# Substitutions in an antibody Fv against a DsrE family protein

Our target was a DsrE family protein from Nitrospirota: MKRKVGFLLALPPNDPSAATVQGLAQAALQAGHEVYLYLIDEGVKNMPEAGYLALAREGAKVFVCAYGCQQHHVPTDSVDPAVSLCGLVVLSGLIDACDPFLSFT

We began with this Fv, its heavy chain (HC) and light chain (LC) each numbered sequentially: VH: EVTLKESGPALVKPTQTLTLTCTFSGFSLSTSGVDVGWIRQPPGKALEWLANIYGFGYTGYNPSLKNRLTISKDTSKNQVVLTMTNMDPVDTATYYCARLDEDTFAVWGQGTMVTVSS VL: DIQMTQSPSSLSASVGDRVTITCLASEDILELLAWYQQKPGKAPKLLIYAADTLESGVPSRFSGSGSGTDYTLTISSLQPEDFATYYCQQYLILPYTFGGGTKVEIK

Folding the sequences together gives this model.
Amino acid sequence: MKRKVGFLLALPPNDPSAATVQGLAQAALQAGHEVYLYLIDEGVKNMPEAGYLALAREGAKVFVCAYGCQQHHVPTDSVDPAVSLCGLVVLSGLIDACDPFLSFT
Amino acid sequence: EVTLKESGPALVKPTQTLTLTCTFSGFSLSTSGVDVGWIRQPPGKALEWLANIYGFGYTGYNPSLKNRLTISKDTSKNQVVLTMTNMDPVDTATYYCARLDEDTFAVWGQGTMVTVSS
Amino acid sequence: DIQMTQSPSSLSASVGDRVTITCLASEDILELLAWYQQKPGKAPKLLIYAADTLESGVPSRFSGSGSGTDYTLTISSLQPEDFATYYCQQYLILPYTFGGGTKVEIK
């Protein structure tokens, strides 16, 4: 019944996928699931968005690729404490542990 | 063979700023995006993570110490530098630098003991 | 923050004994757990990562297991060079956090 629902988001805030992921993650949390969300590539730009910060504060584990932040000039010294800066090994762990794992690239 | 060596003052007075340097041998920071972290250990106590610097300069800090820490790379000197402000006697510890391989600390320096007292 | 609780805090054992050390995480860490060995006056040495994968050059008498919140380091036949303090560390979320350590002493 309770699941580990994983999301990989590589698309920026202005892509429709950003709203889709936010809505699915919200719904999964409300259904009592554990939610894991990895922001990679241009998806790191979602980190400062109010909807994504709210997900983190509502219990989603939100991860941000450190390399993506550098590539897209997202400041890492202002990362909200509710969000985890990490490398790609965390992503491989999420893929292995989450069922389902949904990729939005 | 890659080795890391910490250097800095053995004694620091309260309120002073600590600067520690991690120097790499057998490897060039200028040609690779090696990830490096700093960890400390108070005498007889557990390890505490301080900060990481990834690739060519993006950083993450322990939030309990974030306002006190700055980590940077000086690739021309083959060094990573940690600065910690407003030192207090509770900060007395051995300070280690370590290379991250796949988000774990695979290669450690020998450590440098820093005592904070008046 | 994820709290890591090791037990026991110390143990005494003889050469040849099977030793088991446990590490409990305050929440699921998805097997993103490392084990380190530290001898007095020396830096820690990585033994195991991803809960069960031996670092290169680590003797096969060391093994790791566990999932969720419960993890175990096992030394199948203790050797004289294995008397040390062992630390677990989670690396799922920042800040990285370490267990309090388990000191393995000669009996």

Every structure and every effect on binding here was computed rather than measured.

## 1. HC F56Y

Let's start in CDR-H2, where HC F56Y added a hydroxyl to a ring that only grazed target Q70. The substitution was predicted to be harmless but no help, so the starting design remained the parent sequence. The tyrosine rested against target Y67, while HC Y54 let go of target A66 and HC E102 of target V89. Perhaps the gain and the losses cancelled out.

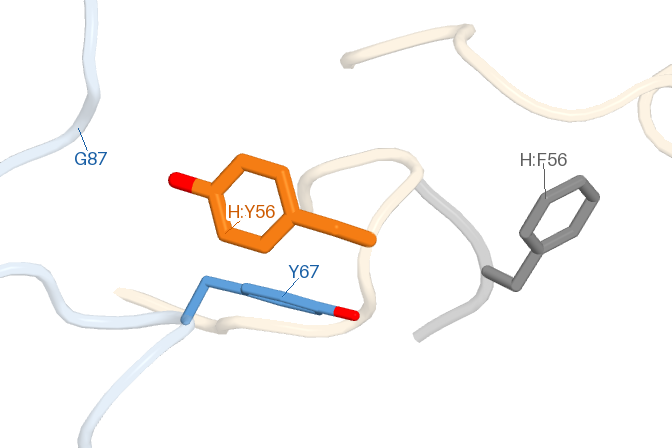
HC F56Y near target Y67 and G87, with the old binder overlaid on the new pose, the old side chain gray, the new one orange and target residues blue. Each close-up shows one of several predicted models, with close polar atoms joined by dashes; some don't hold up in repeat predictions, and the text doesn't count them.

## 2. HC F56Y and LC L32F

Next, HC F56Y returned alongside LC L32F, which enlarged a CDR-L1 leucine lying against target V90. This variant outperformed the parent sequence in silico, and both substitutions were carried forward. LC F32 spread across target V89, V90 and G93, and HC Y56 met target Y67 and Q70. Since HC F56Y alone had made little difference, the phenylalanine probably mattered more. A glycine beside valines leaves room on a helix for a flat, hydrophobic ring.

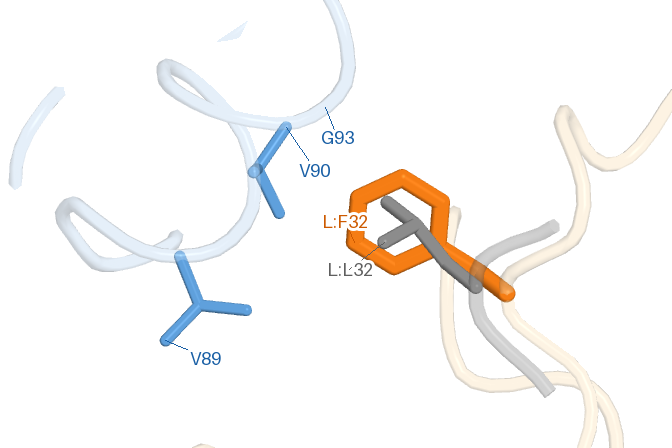
LC L32F beside target V89, V90 and G93.

## 3. HC Y56E and HC Y58R

What about charges in CDR-H2? HC Y56E replaced the ring touching target Y67 and Q70, and HC Y58R the one touching target C69, Q70 and T76. The variant ranked far lower and was dropped. HC E56 kept only target Y67, HC R58 moved to target A66 and Y67, and LC L94 lost its backbone hydrogen bond to target S84. Flexible, charged side chains were probably poor replacements for rings on this uncharged patch.

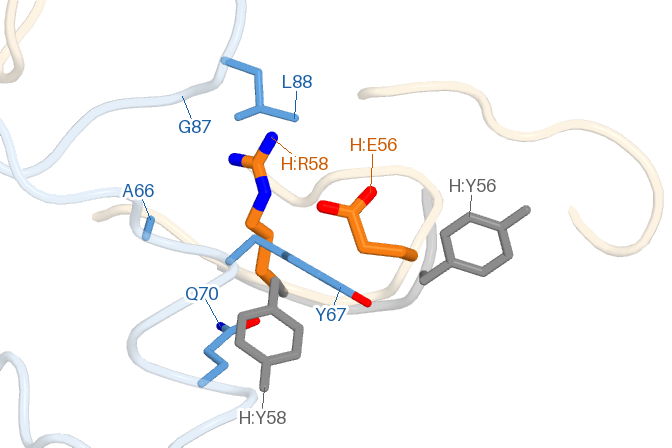
HC Y56E and Y58R with target A66, Y67, Q70, G87 and L88, the old binder overlaid on the new pose.

## 4. HC Y56D and HC Y58F

The same tyrosines, which both touched target Q70, changed again with HC Y56D and HC Y58F. This pair was inferior by the score and was not kept. HC D56 contacted target Y67, HC F58 lay against target Y67 and Q70, and LC contacts rearranged. Trading a ring for an acid at HC 56 was again a suspect, but the missing hydroxyl at HC 58 could also have mattered.

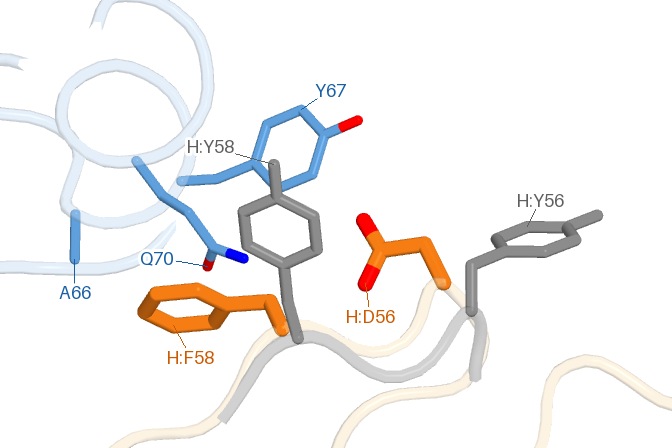
HC Y56D and Y58F with target A66, Y67 and Q70, the old binder overlaid on the new pose.

## 5. LC L94T and LC Y96W

Over in CDR-L3, LC L94T replaced a leucine that touched target L85 and made a backbone hydrogen bond to target S84. LC Y96W enlarged a residue with no lasting target contact. The variant ranked about level with the parent sequence, which stayed in place. LC T94 kept the backbone bond and added another hydrogen bond to target S84, but gave up target L85, plausibly an even trade. LC W96 still found no steady partner, and new HC contacts with target V74 and P81 brought no net benefit.

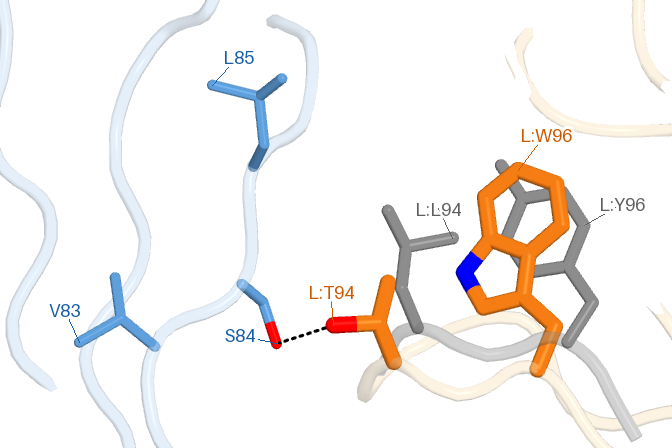
LC L94T and Y96W with target V83, S84 and L85.

## 6. LC I93F

Next door, LC I93F put a ring where isoleucine had leaned on target K61 and F63. It was predicted to be harmless, without advantage, and was not adopted. The phenylalanine touched the same residues, while LC L92 gained target V90 and LC L94 lost its bond to target S84. Apparently either hydrophobic side chain could cover this spot.

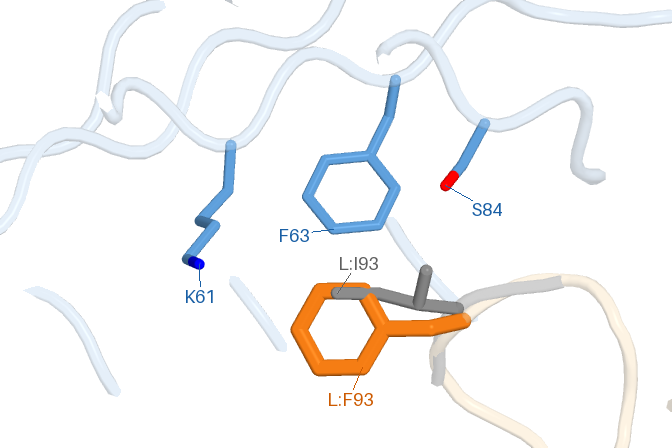
LC I93F beside target K61, F63 and S84.

## 7. HC E102V and LC D28W

Then came a pair of acids. HC E102V changed a CDR-H3 glutamate touching target V89, and LC D28W changed a CDR-L1 aspartate that formed a salt bridge with target K4, close to the like charge of target E34. The variant was expected to be a much weaker binder and was discarded. HC V102 still touched target V89, and LC W28 lay against target K4 but could not pair with its charge. Neighboring LC L30 slipped off target K4 and A97. The lost bridge and disturbed packing were likely causes, though neither substitution was tested alone.

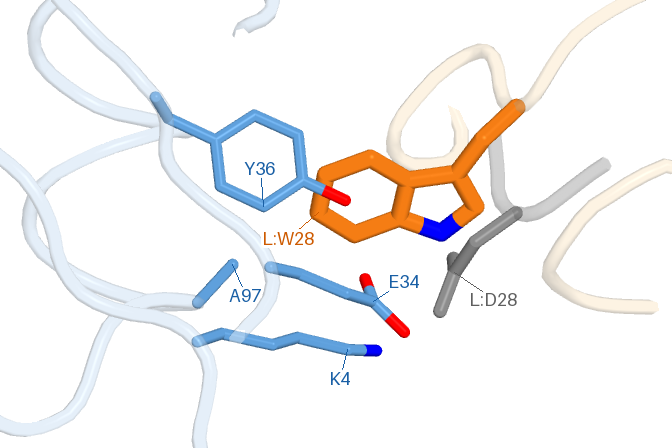
LC D28W with target K4, E34, Y36 and A97.

## 8. HC E102W and LC E27L

HC E102W put a bulky ring in place of that glutamate on target V89, while LC E27L replaced the CDR-L1 glutamate bridging to target K61. Together they were predicted to be very harmful, so the parent sequence stood. The tryptophan stayed on target V89, but LC L27 made no steady contact. The binder shifted, and LC L30 again left target K4 and A97. Either the missing charge pair or the added bulk could have unsettled the fit.

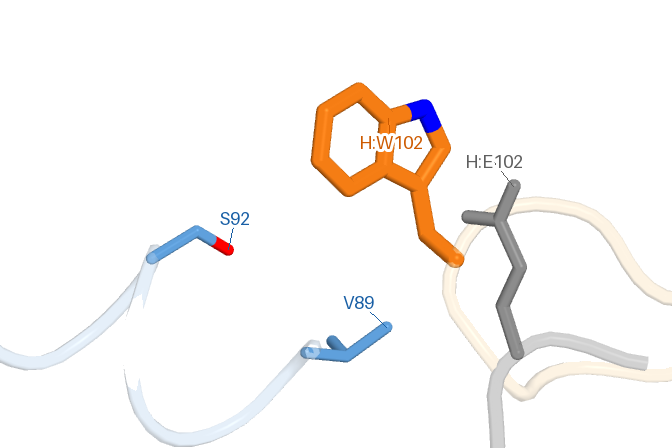
HC E102W near target V89 and S92.

## 9. HC D103E and LC D28L

HC D103E lengthened a CDR-H3 aspartate that only brushed target V89 and V90, and LC D28L replaced the acid paired with target K4. This variant underperformed in silico and was set aside. HC E103 settled against target V89, whereas LC L28 made only glancing contact with target K4, E34 and Y36. Any relief from repulsion by target E34 seemed insufficient to pay for the lost salt bridge, although the HC substitution may have contributed.

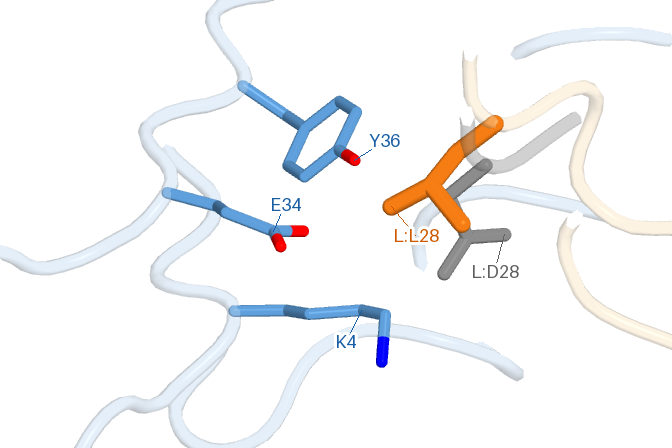
LC D28L with target K4, E34 and Y36.

## 10. LC L92Y

Back in CDR-L3, LC L92Y exchanged the leucine resting on target F63 for a larger aromatic residue. By the score it was far inferior, and the leucine stayed. The tyrosine reached target V90 as well as F63, and its loop gained contacts with target S84 and L85. But LC L30 lost target K4 and A97, and HC E102 lost target V89. The ring may have won local contact by prying other parts of the interface apart.

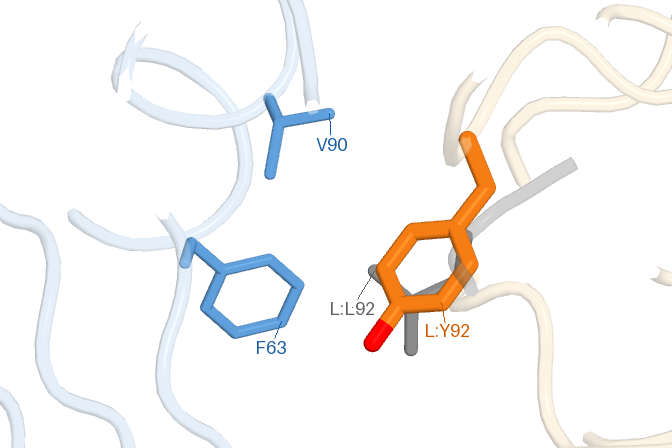
LC L92Y beside target F63 and V90.

## 11. HC D103Y and LC I93A

Here one side chain grew and another shrank. HC D103Y replaced the aspartate skimming target V89 and V90, and LC I93A trimmed the isoleucine on target K61 and F63. The combination ranked far lower and went no further. HC Y103 pressed against target V89, but LC A93 lost the isoleucine's partners and scarcely reached target S84. Since phenylalanine had been tolerated at LC 93, alanine was plausibly too small, though we cannot rule out harm from the tyrosine.

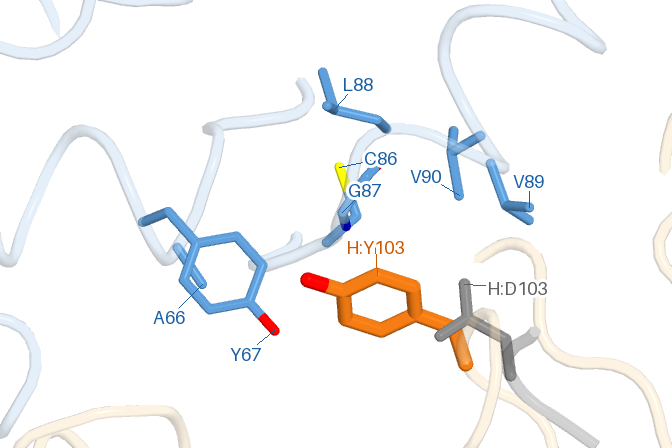
HC D103Y with target A66, Y67 and C86 through V90.

## 12. HC E102Q and LC D28E

HC E102Q neutralized the glutamate on target V89, and LC D28E lengthened the acid bridging to target K4. The result was expected to be a stronger binder and became the parent sequence. LC E28 kept the salt bridge and now also nestled against target K4, though still near target E34. HC Q102 only brushed target V89. Better reach to the lysine could have helped, as could removing a charge beside a hydrophobic residue; this variant did not separate the two.

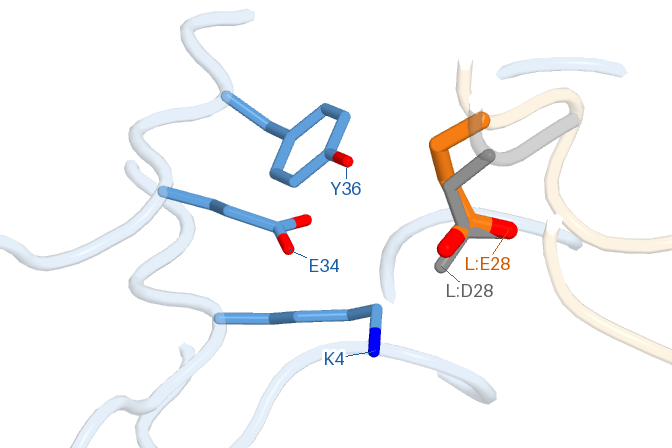
LC D28E with target K4, E34 and Y36.

## 13. LC E27Y

One position earlier, LC E27Y swapped the glutamate paired with target K61 for a ring. This was predicted to be harmful, and the glutamate was retained. The tyrosine lay along target K61 without a salt bridge, and the binder shifted. CDR-H2 gained backbone hydrogen bonds to target Y67 and Q70, while LC L30 lost target K4 and A97. Both variants lacking LC E27 had moved, suggesting that its charge helped position the Fv.

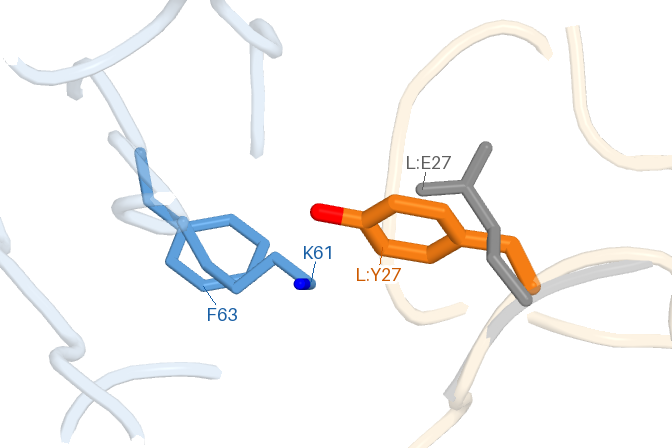
LC E27Y with target K61 and F63, the old binder overlaid on the new pose.

## 14. LC L94P

LC L94P placed proline in CDR-L3, where the leucine's backbone had hydrogen-bonded to target S84. The variant ranked higher and took over as the parent sequence. Yet the hydrogen bond disappeared, the proline hardly touched target S84, and HC Y58 lost target T76. The contacts did not explain the gain. Proline restricts the backbone, so one possibility is that it favored a suitable loop shape.

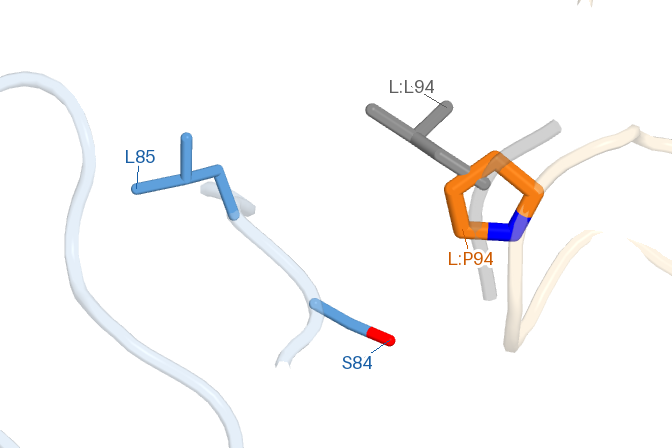
LC L94P near target S84 and L85.

## 15. LC L30I and LC L92V

LC L30I reshaped the CDR-L1 leucine lying against target K4, Y36 and A97, and LC L92V shortened the CDR-L3 leucine on target F63. The pair underperformed by a wide margin in silico and was rejected. The binder could not be placed reliably, so there were no new contacts to interpret. Both replacements branch nearer the backbone than leucine does, which might have spoiled the fit at either site.

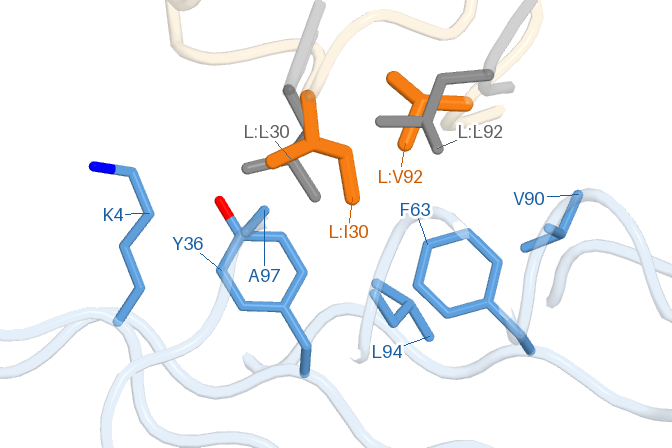
LC L30I and L92V with target K4, Y36, F63, V90, L94 and A97.

## What this target wanted from a binder

The best design overall was variant 14: VH: EVTLKESGPALVKPTQTLTLTCTFSGFSLSTSGVDVGWIRQPPGKALEWLANIYGYGYTGYNPSLKNRLTISKDTSKNQVVLTMTNMDPVDTATYYCARLDQDTFAVWGQGTMVTVSS VL: DIQMTQSPSSLSASVGDRVTITCLASEEILEFLAWYQQKPGKAPKLLIYAADTLESGVPSRFSGSGSGTDYTLTISSLQPEDFATYYCQQYLIPPYTFGGGTKVEIK

It carried HC F56Y and E102Q with LC D28E, L32F and L94P. It ranked far higher than the starting design, and its interface was predicted with confidence.

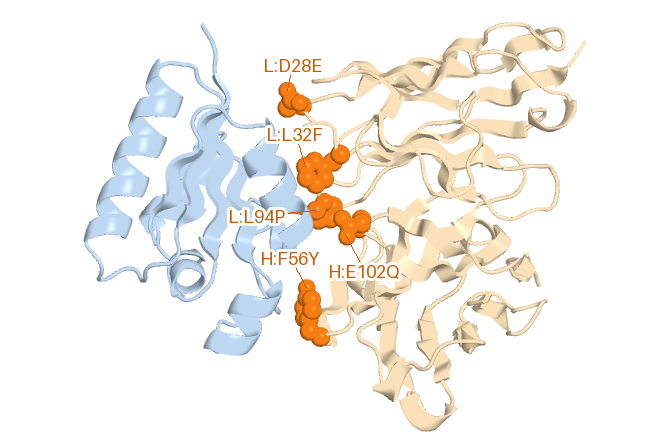
The whole final complex, with the target pale blue, the binder pale orange and side chains that differ from the start as orange spheres.

So what should we take away? The predictions favored hydrophobic packing supported by salt bridges, mostly from the LC. The acids LC E27 and E28 paired with target K61 and K4, respectively. Leucine suited LC 30, against target K4, Y36 and A97, and LC 92, against target F63. An aromatic ring at LC 32 covered target V89, V90 and G93, while LC 93 accepted isoleucine or phenylalanine over target K61 and F63. Proline was preferred at LC 94 despite making little contact.

On the HC, the favored design had tyrosines at 56 and 58 covering target A66, Y67 and L85, aspartate at 103 against target V89, and neutral glutamine at 102.

The predictions argued against tyrosine at LC 27 or LC 92. With less certainty, because the substitutions came in pairs, they also disfavored charges at HC 56 and 58, loss of the acid at LC 28, hydrophobic residues at HC 102, larger ones at HC 103, alanine at LC 93, and branching near the backbone at LC 30 and 92. New contacts alone were a poor guide, since several variants gained them, loosened LC L30's hold on the target, and ranked lower.